Designing a minibinder against pathogenesis-related leaf protein 4-like

The target is pathogenesis-related leaf protein 4-like, from Pentapetalae.

Target sequence: MDILKTTFIVFVVLAMAHSSLAQNTPKDIVIVHNKARAEVGVPLPPLKWNDTLASYAHDYATTKLAECKLVHSDGPYGENLAMGYGEFSAVDAVNLWVGEKPNYEYATNSCKSGMCGHYTQVVWRNTLQVGCARLKCQNGEAWFVSCNYYPPGNYIGERPY

Starting binder sequence: QDPIHVNGFTIALPIELKNNPHYQKIVALFEKLKELVKKGASEEEIEKIQDQIEEATEEALEELEGAEKDEENKKLLKFLKNSQLALAFMRQ

The two are predicted to dock like this:
């Protein structure tokens, strides 16, 4: 038995399993937010997880599982919502929001061709904290993901950074 | 002043404009829009309020034409432009 090949295979399987596991932890969510924030070309403070924001997101999302529609809570926090079918993780939701980056035109502070407001909240400089929840809709097929942000971003007329 | 949060956007409410009739009308319409969105109103009802905001904003811009050098009018102009921008973001 070649122990070196066995060790390498186990390492690869563990690494692949780690990279393919559900990406739903507070750490996973904060990492992908901060990756996007690091990529805007100026220094942004990294976000930190906040359990109060996560509880707010969880409680709100719980009230939405029957209809499973993306209706904002309109509370005192910034808020991004997403819904997806199948293996839709919290990191998948953040990647959808960050995927709006090409729609954002910094020079005019506008959206060129679609939505960009999820992206601008992710990279909002004055936002310091995030908390999220991911719950399965009652139809059993979709996931509802809510993230809340403090201080709130997306002040109309202000640039995110 | 507490901003208006609607559809994932934050609309600042400058206290200096609180007595301006155009500002008052537009803020009231945004508050009504927020209420309609929260209760799941139809797309038709939401579009109607958005059209009213657009109309009120355009009326205010027309009255402001040529008077933008006054500091209160500069702040009103900024608020009116932000109203237009908010509608552009929301109608996507």
């Amino acid at each position: 038995m070649d122990i070196l090949k066995t060790t390498f295979i186990v390492f690869v399987v563990l690494a692949m399993a780690h990279s393919s596991l559900a990406q739903n932890t507070p750490k996973d969510i904060v990492i992908v937010h901060n990756k996007a924030r690091a990529e805007v070309g100026v220094p942004l403070p990294p976000l930190k997880w906040n359990d109060t924001l996560a509880s707010y997101a969880h409680d709100y999302a719980t009230t939405k599982l029957a209809e499973c529609k993306l209706v904002h809570s309109d509370g005192p926090y910034g808020e991004n919502l997403a819904m997806g079918y199948g293996e839709f993780s919290a990191v998948d939701a953040v990647n959808l929001w960050v995927g709006e980056k090409p729609n954002y035109e910094y020079a005019t502070n506008s959206c060129k061709s679609g939505m960009c407001g999820h992206y601008t909240q992710v990279v909002w400089r004055n936002t310091l904290q995030v908390g999220c929840a991911r719950l399965k809709c009652q139809n059993g097929e979709a996931w509802f993901v809510s993230c809340n942000y403090y201080p709130p971003g997306n002040y109309i007329g202000e640039r995110p950074y | 002043q507490d901003p208006i949060h609607v559809n994932g956007f934050t609309i600042a409410l400058p206290i200096e404009l609180k007595n301006n009739p155009h500002y008052q009308k537009i803020v009231a319409l945004f508050e009504k829009l927020k209420e309609l969105v929260k209760k799941g109103a139809s797309e038709e009802e939401i579009e109607k309020i958005q059209d009213q905001i657009e109309e009120a904003t355009e009326e205010a811009l027309e009255e402001l034409e040529g008077a933008e050098k006054d500091e209160e009018n500069k702040k009103l102009l900024k608020f009116l432009k932000n109203s237009q921008l908010a509608l552009a973001f929301m109608r996507q």

All structures and binding changes described here are computed predictions, not experimental observations.

Step 1 is p.Pro3Asn, in the binder's first strand, where proline rests against target Tyr155. The variant ranks lower, so the starting design remains the running best. No reliable bound structure emerges; a small polar amide may be a poor substitute for proline's nonpolar ring beside a tyrosine.

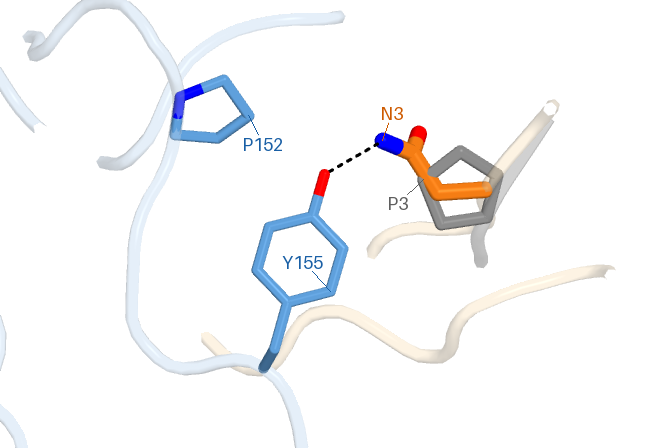
Mutation p.Pro3Asn, with the old side chain gray, the new one orange, and target Pro152 and Tyr155 blue. In every panel, a dashed line is a polar contact in that particular model; the discussion ignores those that don't recur across predictions.

Step 2, p.Phe89Val, replaces a ring in the third helix that contacts target Ser110, Cys111 and Ile156. The ranking hardly moves, and phenylalanine stays. Valine only grazes target Ile156, and the contacts do not explain why the lost packing costs so little.

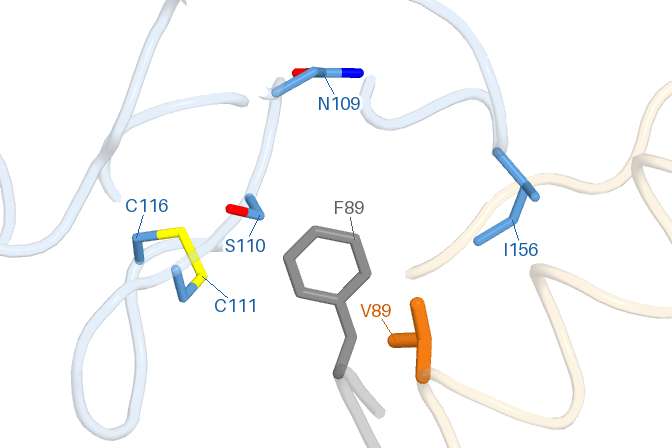
Mutation p.Phe89Val beside target Ser110, Cys111 and Ile156.

Step 3, p.Gly8Ala, alters the loop between the binder's strands, where the glycine backbone hydrogen-bonds to target Asn154. It is predicted to destabilize the complex and is dropped. The variant cannot be placed with confidence. Perhaps even a methyl group crowds this spot, or the turn needs backbone angles that favor glycine.

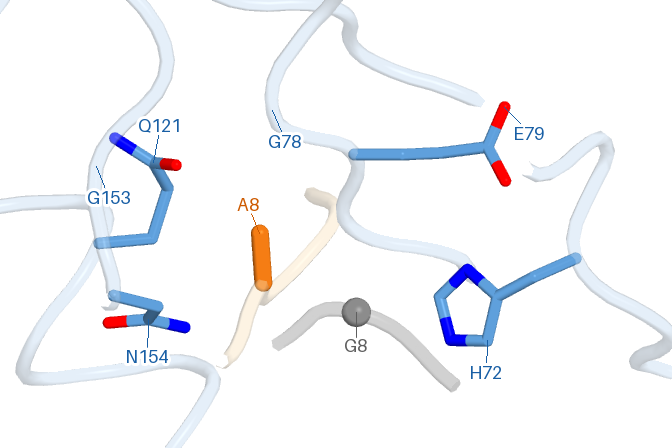
Mutation p.Gly8Ala laid onto the earlier design's pose, near target His72, Gly153 and Asn154.

In step 4, p.Gln50Lys changes a second-helix residue with no consistent target contact. The design ranks worse and is set aside. Its bound position is uncertain, and no contact accounts for the effect of this added positive charge.

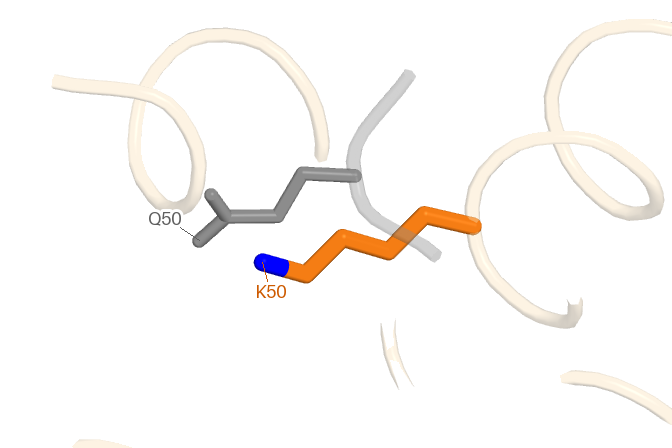
Mutation p.Gln50Lys, with no target residue near enough to draw.

Step 5, p.Val6Phe, enlarges a first-strand residue that brushes target Asp74. It ranks about level with the running best and is not kept. Phenylalanine also just brushes that aspartate, so the extra bulk seems to find little use. Elsewhere, binder Phe89 loses its contact with target Cys111.

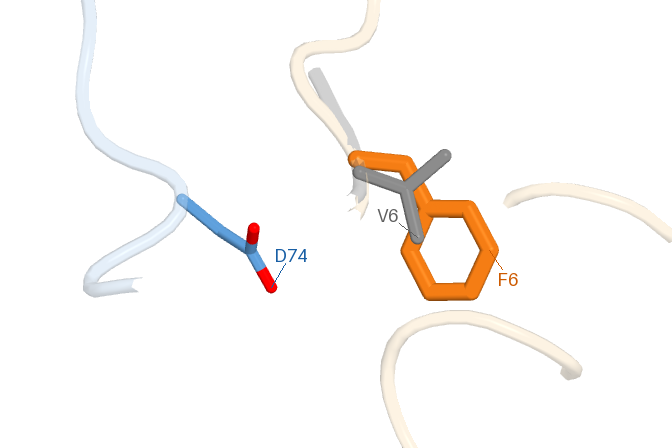
Mutation p.Val6Phe near target Asp74.

Step 6 is p.Asn82Tyr, at a third-helix position lying against target Ile156. The variant is expected to be a weaker binder and is discarded. With no dependable model of the complex, we can only suspect that the large ring fits poorly here.

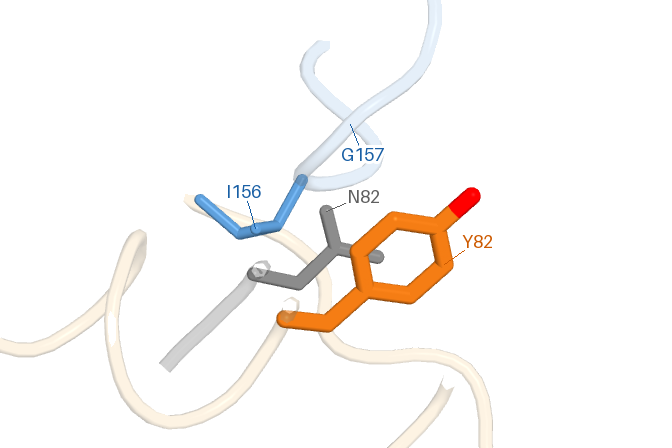
Mutation p.Asn82Tyr beside target Ile156 and Gly157.

Step 7, p.Gly8His, returns to the glycine whose backbone bonds to target Asn154. It ranks lower, and glycine is retained. The binding arrangement is again unresolved, consistent with a turn that has little tolerance for a side chain.

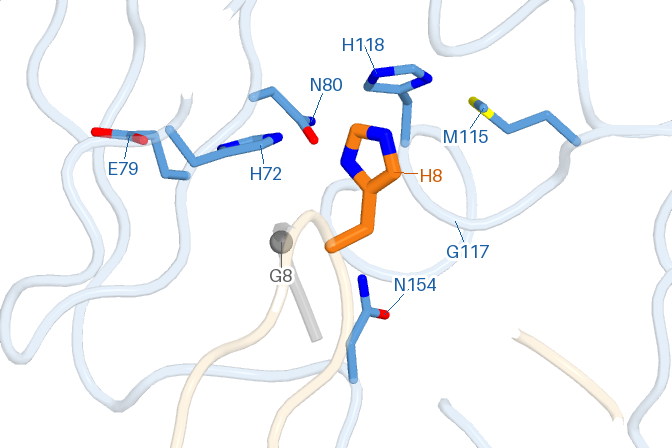
Mutation p.Gly8His among target His72, Glu79, His118 and Asn154.

Step 8, p.Lys34Gln, removes the charge from a first-helix residue that leans on target Asp74. Predicted binding is essentially unchanged, and lysine stays. Glutamine keeps the contact, and binder Lys38 now reaches the same aspartate, possibly compensating for the missing charge.

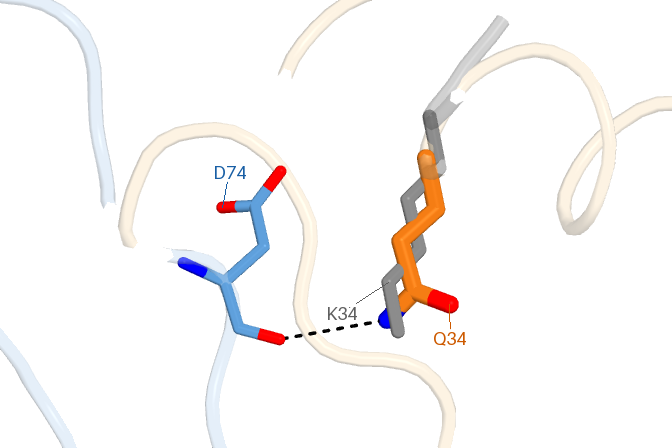
Mutation p.Lys34Gln next to target Asp74.

Step 9, p.Gln92Val, changes the binder's C-terminal residue, which lightly touches target Cys111 and Gly114. The variant ranks higher and becomes the running best. Valine settles against target Cys111, Gly114 and Met115, a largely nonpolar patch that probably suits it better than a flexible amide. Binder Phe9 also gains contact with target Asn154, while binder Pro3 loses its packing with target Tyr155.

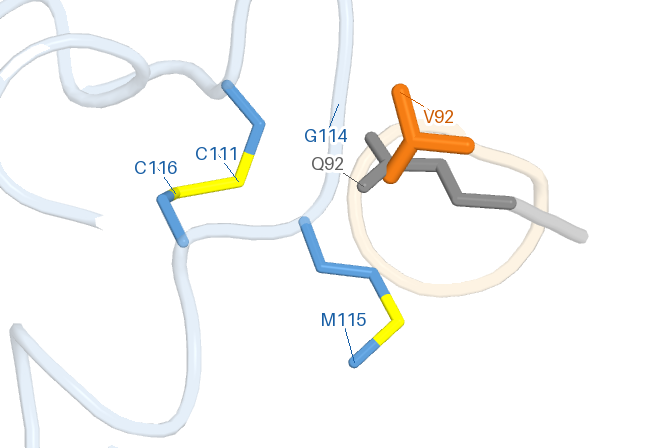
Mutation p.Gln92Val beside target Cys111, Gly114 and Met115.

Step 10, p.Gly8Ser, puts a small polar residue in place of the glycine bonded to target Asn154. It ranks far worse and is rejected, with no trustworthy bound structure. Since alanine, histidine and serine all fall short, the likely requirement is glycine's tiny size or backbone freedom.

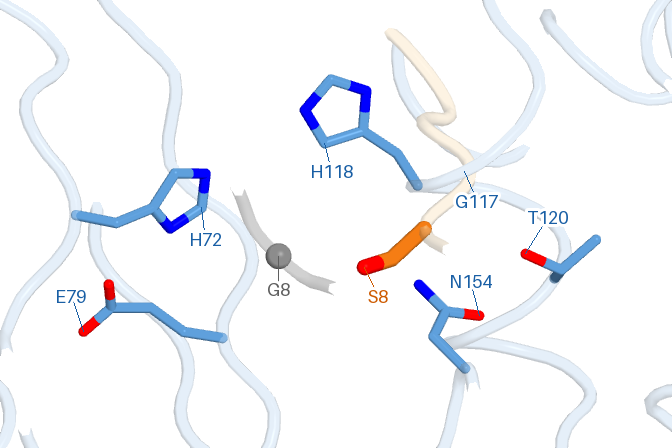
Mutation p.Gly8Ser laid onto the earlier design's pose, near target His72, Gly117 and Asn154.

Step 11 is p.Phe9Trp/p.Asn82Asp. Binder Phe9, in the second strand, contacts target Gly117, Asn154 and Ile156, and binder Asn82 meets the same isoleucine. The pair is predicted to stabilize the complex, and both mutations carry forward. Each new residue keeps its predecessor's partners. Tryptophan's broader ring may cover them more fully, while aspartate adds charge at nearly constant size, but neither can be credited alone.

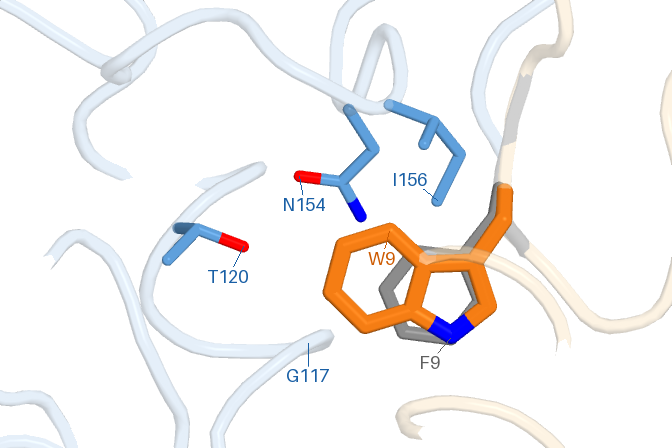
Mutation p.Phe9Trp among target Gly117, Thr120, Asn154 and Ile156.

Step 12 combines p.His5Gln/p.Val6Ser/p.Thr10Pro/p.Leu13Ile. Binder His5 lies against target Asp74, Pro76 and Pro152, binder Val6 grazes that aspartate, and binder Leu13 has no lasting contact. Binder Thr10 hydrogen-bonds to the backbone of target Gly153, pairs backbone to backbone with target Asn154 and Ile156, and rests on target Tyr155. The variant ranks far lower, and none of it is kept. No convincing complex is found. Proline is a plausible culprit, since it lacks the backbone NH used in strand pairing, but the other mutations may contribute.

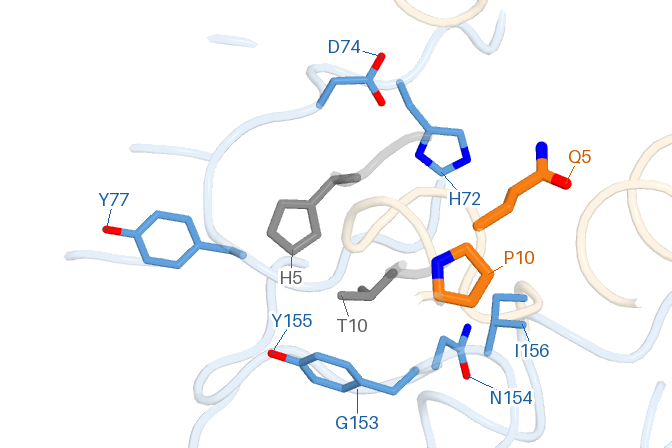
Mutations p.His5Gln/p.Thr10Pro laid onto the earlier design's pose, near target Asp74 and Gly153 through Ile156.

Step 13, p.Pro3Met, replaces the proline, which in the running best again contacts target Tyr155. This design is expected to be a stronger binder and takes over as the running best. Methionine makes only light contact with target Pro76, Pro152 and Tyr155. A flexible nonpolar chain may suit these rings in a way that asparagine does not.

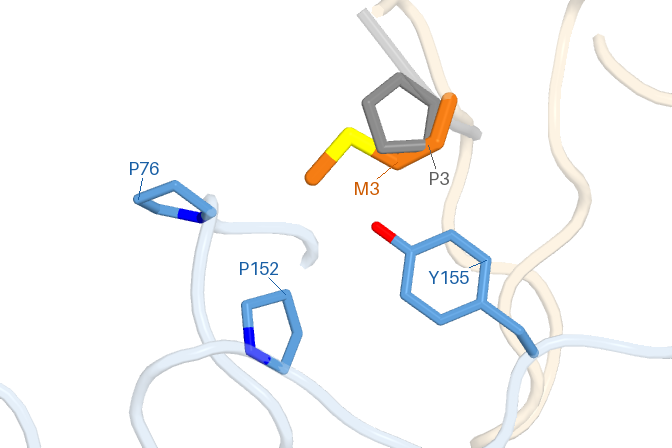
Mutation p.Pro3Met near target Pro76, Pro152 and Tyr155.

In step 14, p.Val37Ile enlarges a first-helix residue that has no regular contact with the target. It ranks better and is adopted. Isoleucine makes no such contact either, so any benefit is presumably indirect, perhaps through packing within the binder.

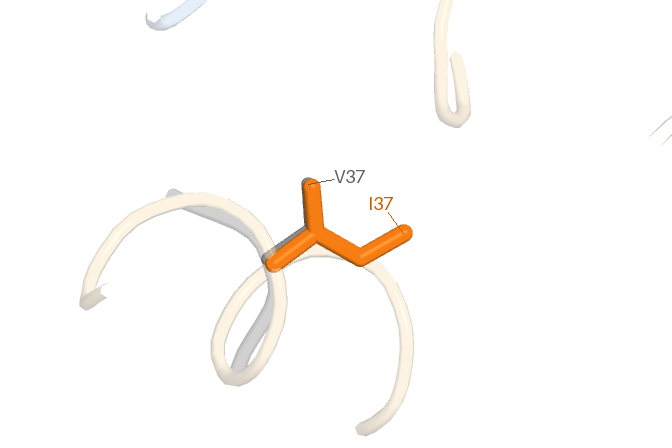
Mutation p.Val37Ile, with no target residue within drawing range.

Step 15 is p.Asn7Gln/p.Ala86Ser. Binder Asn7, in the loop, skims target His72, and binder Ala86, in the third helix, sits against target Ile156. The pair ranks worse and is dropped. Both contacts persist, but binder Lys34 loses a salt bridge to target Asp74, and binder Lys38 leaves target Val71. Those losses, or a hydroxyl beside the nonpolar isoleucine, could be responsible.

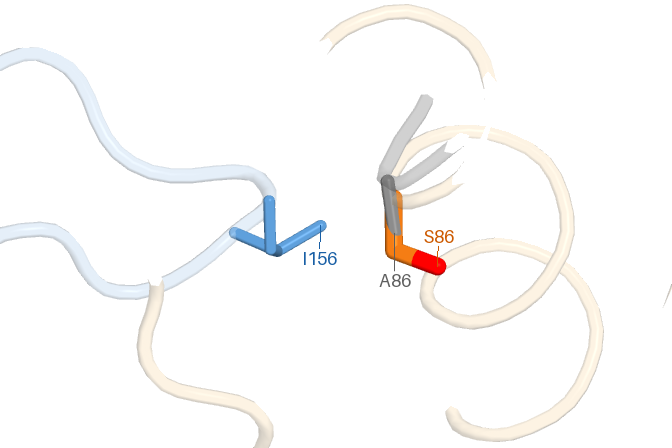
Mutation p.Ala86Ser beside target Ile156.

Step 16 brings p.Asp2Glu/p.Asn7Asp/p.Lys38Met/p.Ile49Val. Binder Asp2 and Ile49 have no persistent target partners, binder Asn7 skims target His72, and binder Lys38 contacts target Val71. The combination ranks higher and becomes the running best. Binder Met38 now lies against target Asp74, binder Asp7 still skims the histidine, and the other two remain unengaged. Binder His5 loses a hydrogen bond to the backbone of target Gly75. The contacts do not clearly explain the gain, which belongs to the group as a whole.

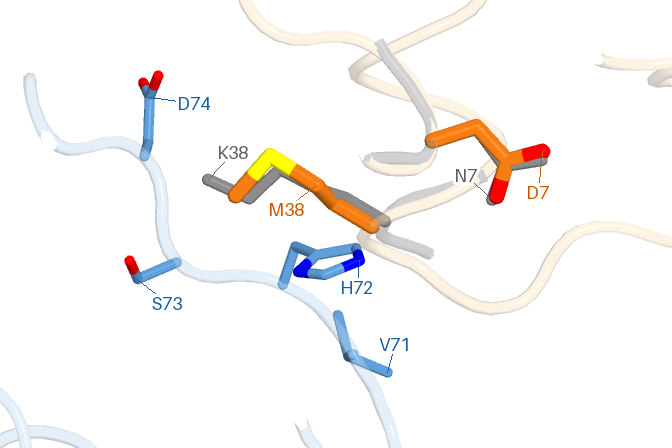
Mutations p.Asn7Asp/p.Lys38Met near target Val71, His72, Ser73 and Asp74.

Step 17, p.Phe89Ile, replaces a ring that now spans target Asn109, Ser110, Cys111, Cys116 and Ile156. It is predicted to destabilize the complex, so phenylalanine remains. The new side chain scarcely reaches target Ile156, and binder Val92 loses target Cys111 and Gly114, although binder Ala12 gains target Tyr155. Valine is tolerated in step 2, so the ring may matter more now that it covers more surface and perhaps supports binder Val92.

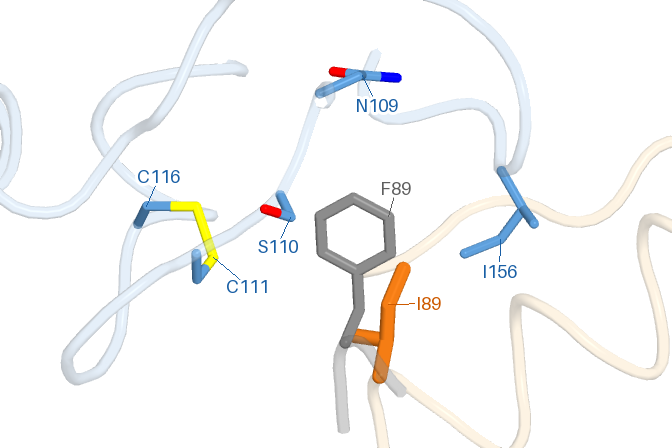
Mutation p.Phe89Ile among target Asn109, Ser110, Cys111, Cys116 and Ile156.

Step 18, p.Thr10Val, swaps hydroxyl for methyl in the residue that bonds to target Gly153, Asn154 and Ile156 and rests on target Tyr155. The ranking is about the same, and threonine stays. Valine gives up only the bond to target Gly153, while binder Met3 shifts from target Pro76 to Tyr155. Backbone pairing and a branched shape seem to matter more than the hydroxyl.

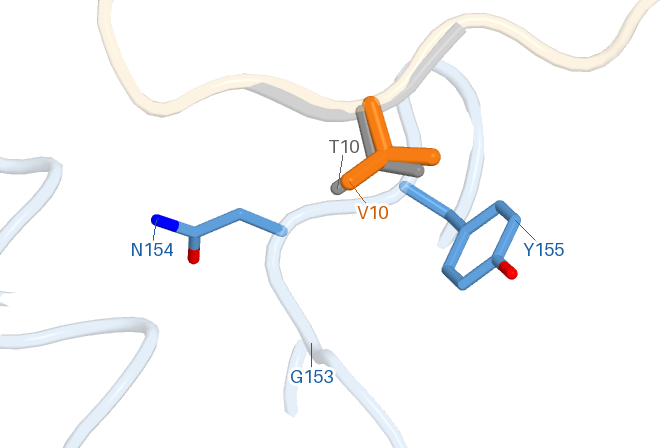
Mutation p.Thr10Val beside target Gly153, Asn154 and Tyr155.

The best design overall is the one from step 16, which ranks far higher than the start and has a confidently predicted interface. It carries p.Asp2Glu/p.Pro3Met/p.Asn7Asp/p.Phe9Trp/p.Val37Ile/p.Lys38Met/p.Ile49Val/p.Asn82Asp/p.Gln92Val.

Final binder sequence: QEMIHVDGWTIALPIELKNNPHYQKIVALFEKLKELIMKGASEEEIEKVQDQIEEATEEALEELEGAEKDEENKKLLKFLKDSQLALAFMRV

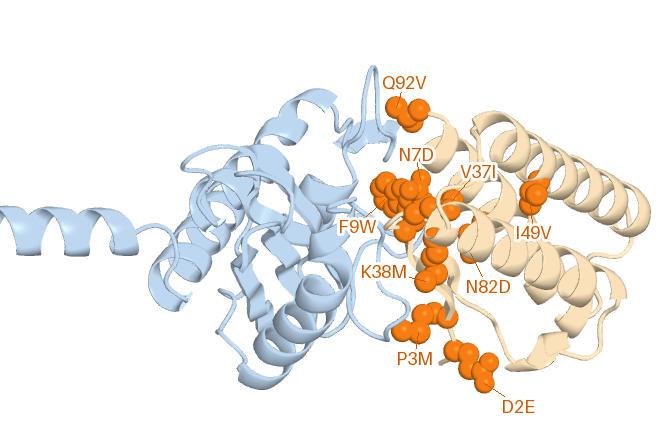
The whole final complex, with the target pale blue, the binder pale orange, and side chains that differ from the start as orange spheres.

For this target, the predictions favor a binder strand paired with the target loop from Gly153 to Ile156. That calls for glycine at binder position 8, a large aromatic at 9, and threonine or valine at 10. Compact residues, binder Asp82 and Ala86, flank target Ile156. Binder Phe89 and the small nonpolar Val92 cover the patch around target Cys111. Binder His5 and the nonpolar Met3 meet target Pro76, while binder Lys34 and Met38 meet target Asp74, though glutamine is tolerated at 34 in the starting design.

In the binder, the predictions argue against replacing Gly8, and against asparagine at 3, lysine at 50, tyrosine at 82, or losing the ring at 89 once Val92 is present. Proline at 10 and serine at 86 are also suspect, although each is tested only alongside other mutations.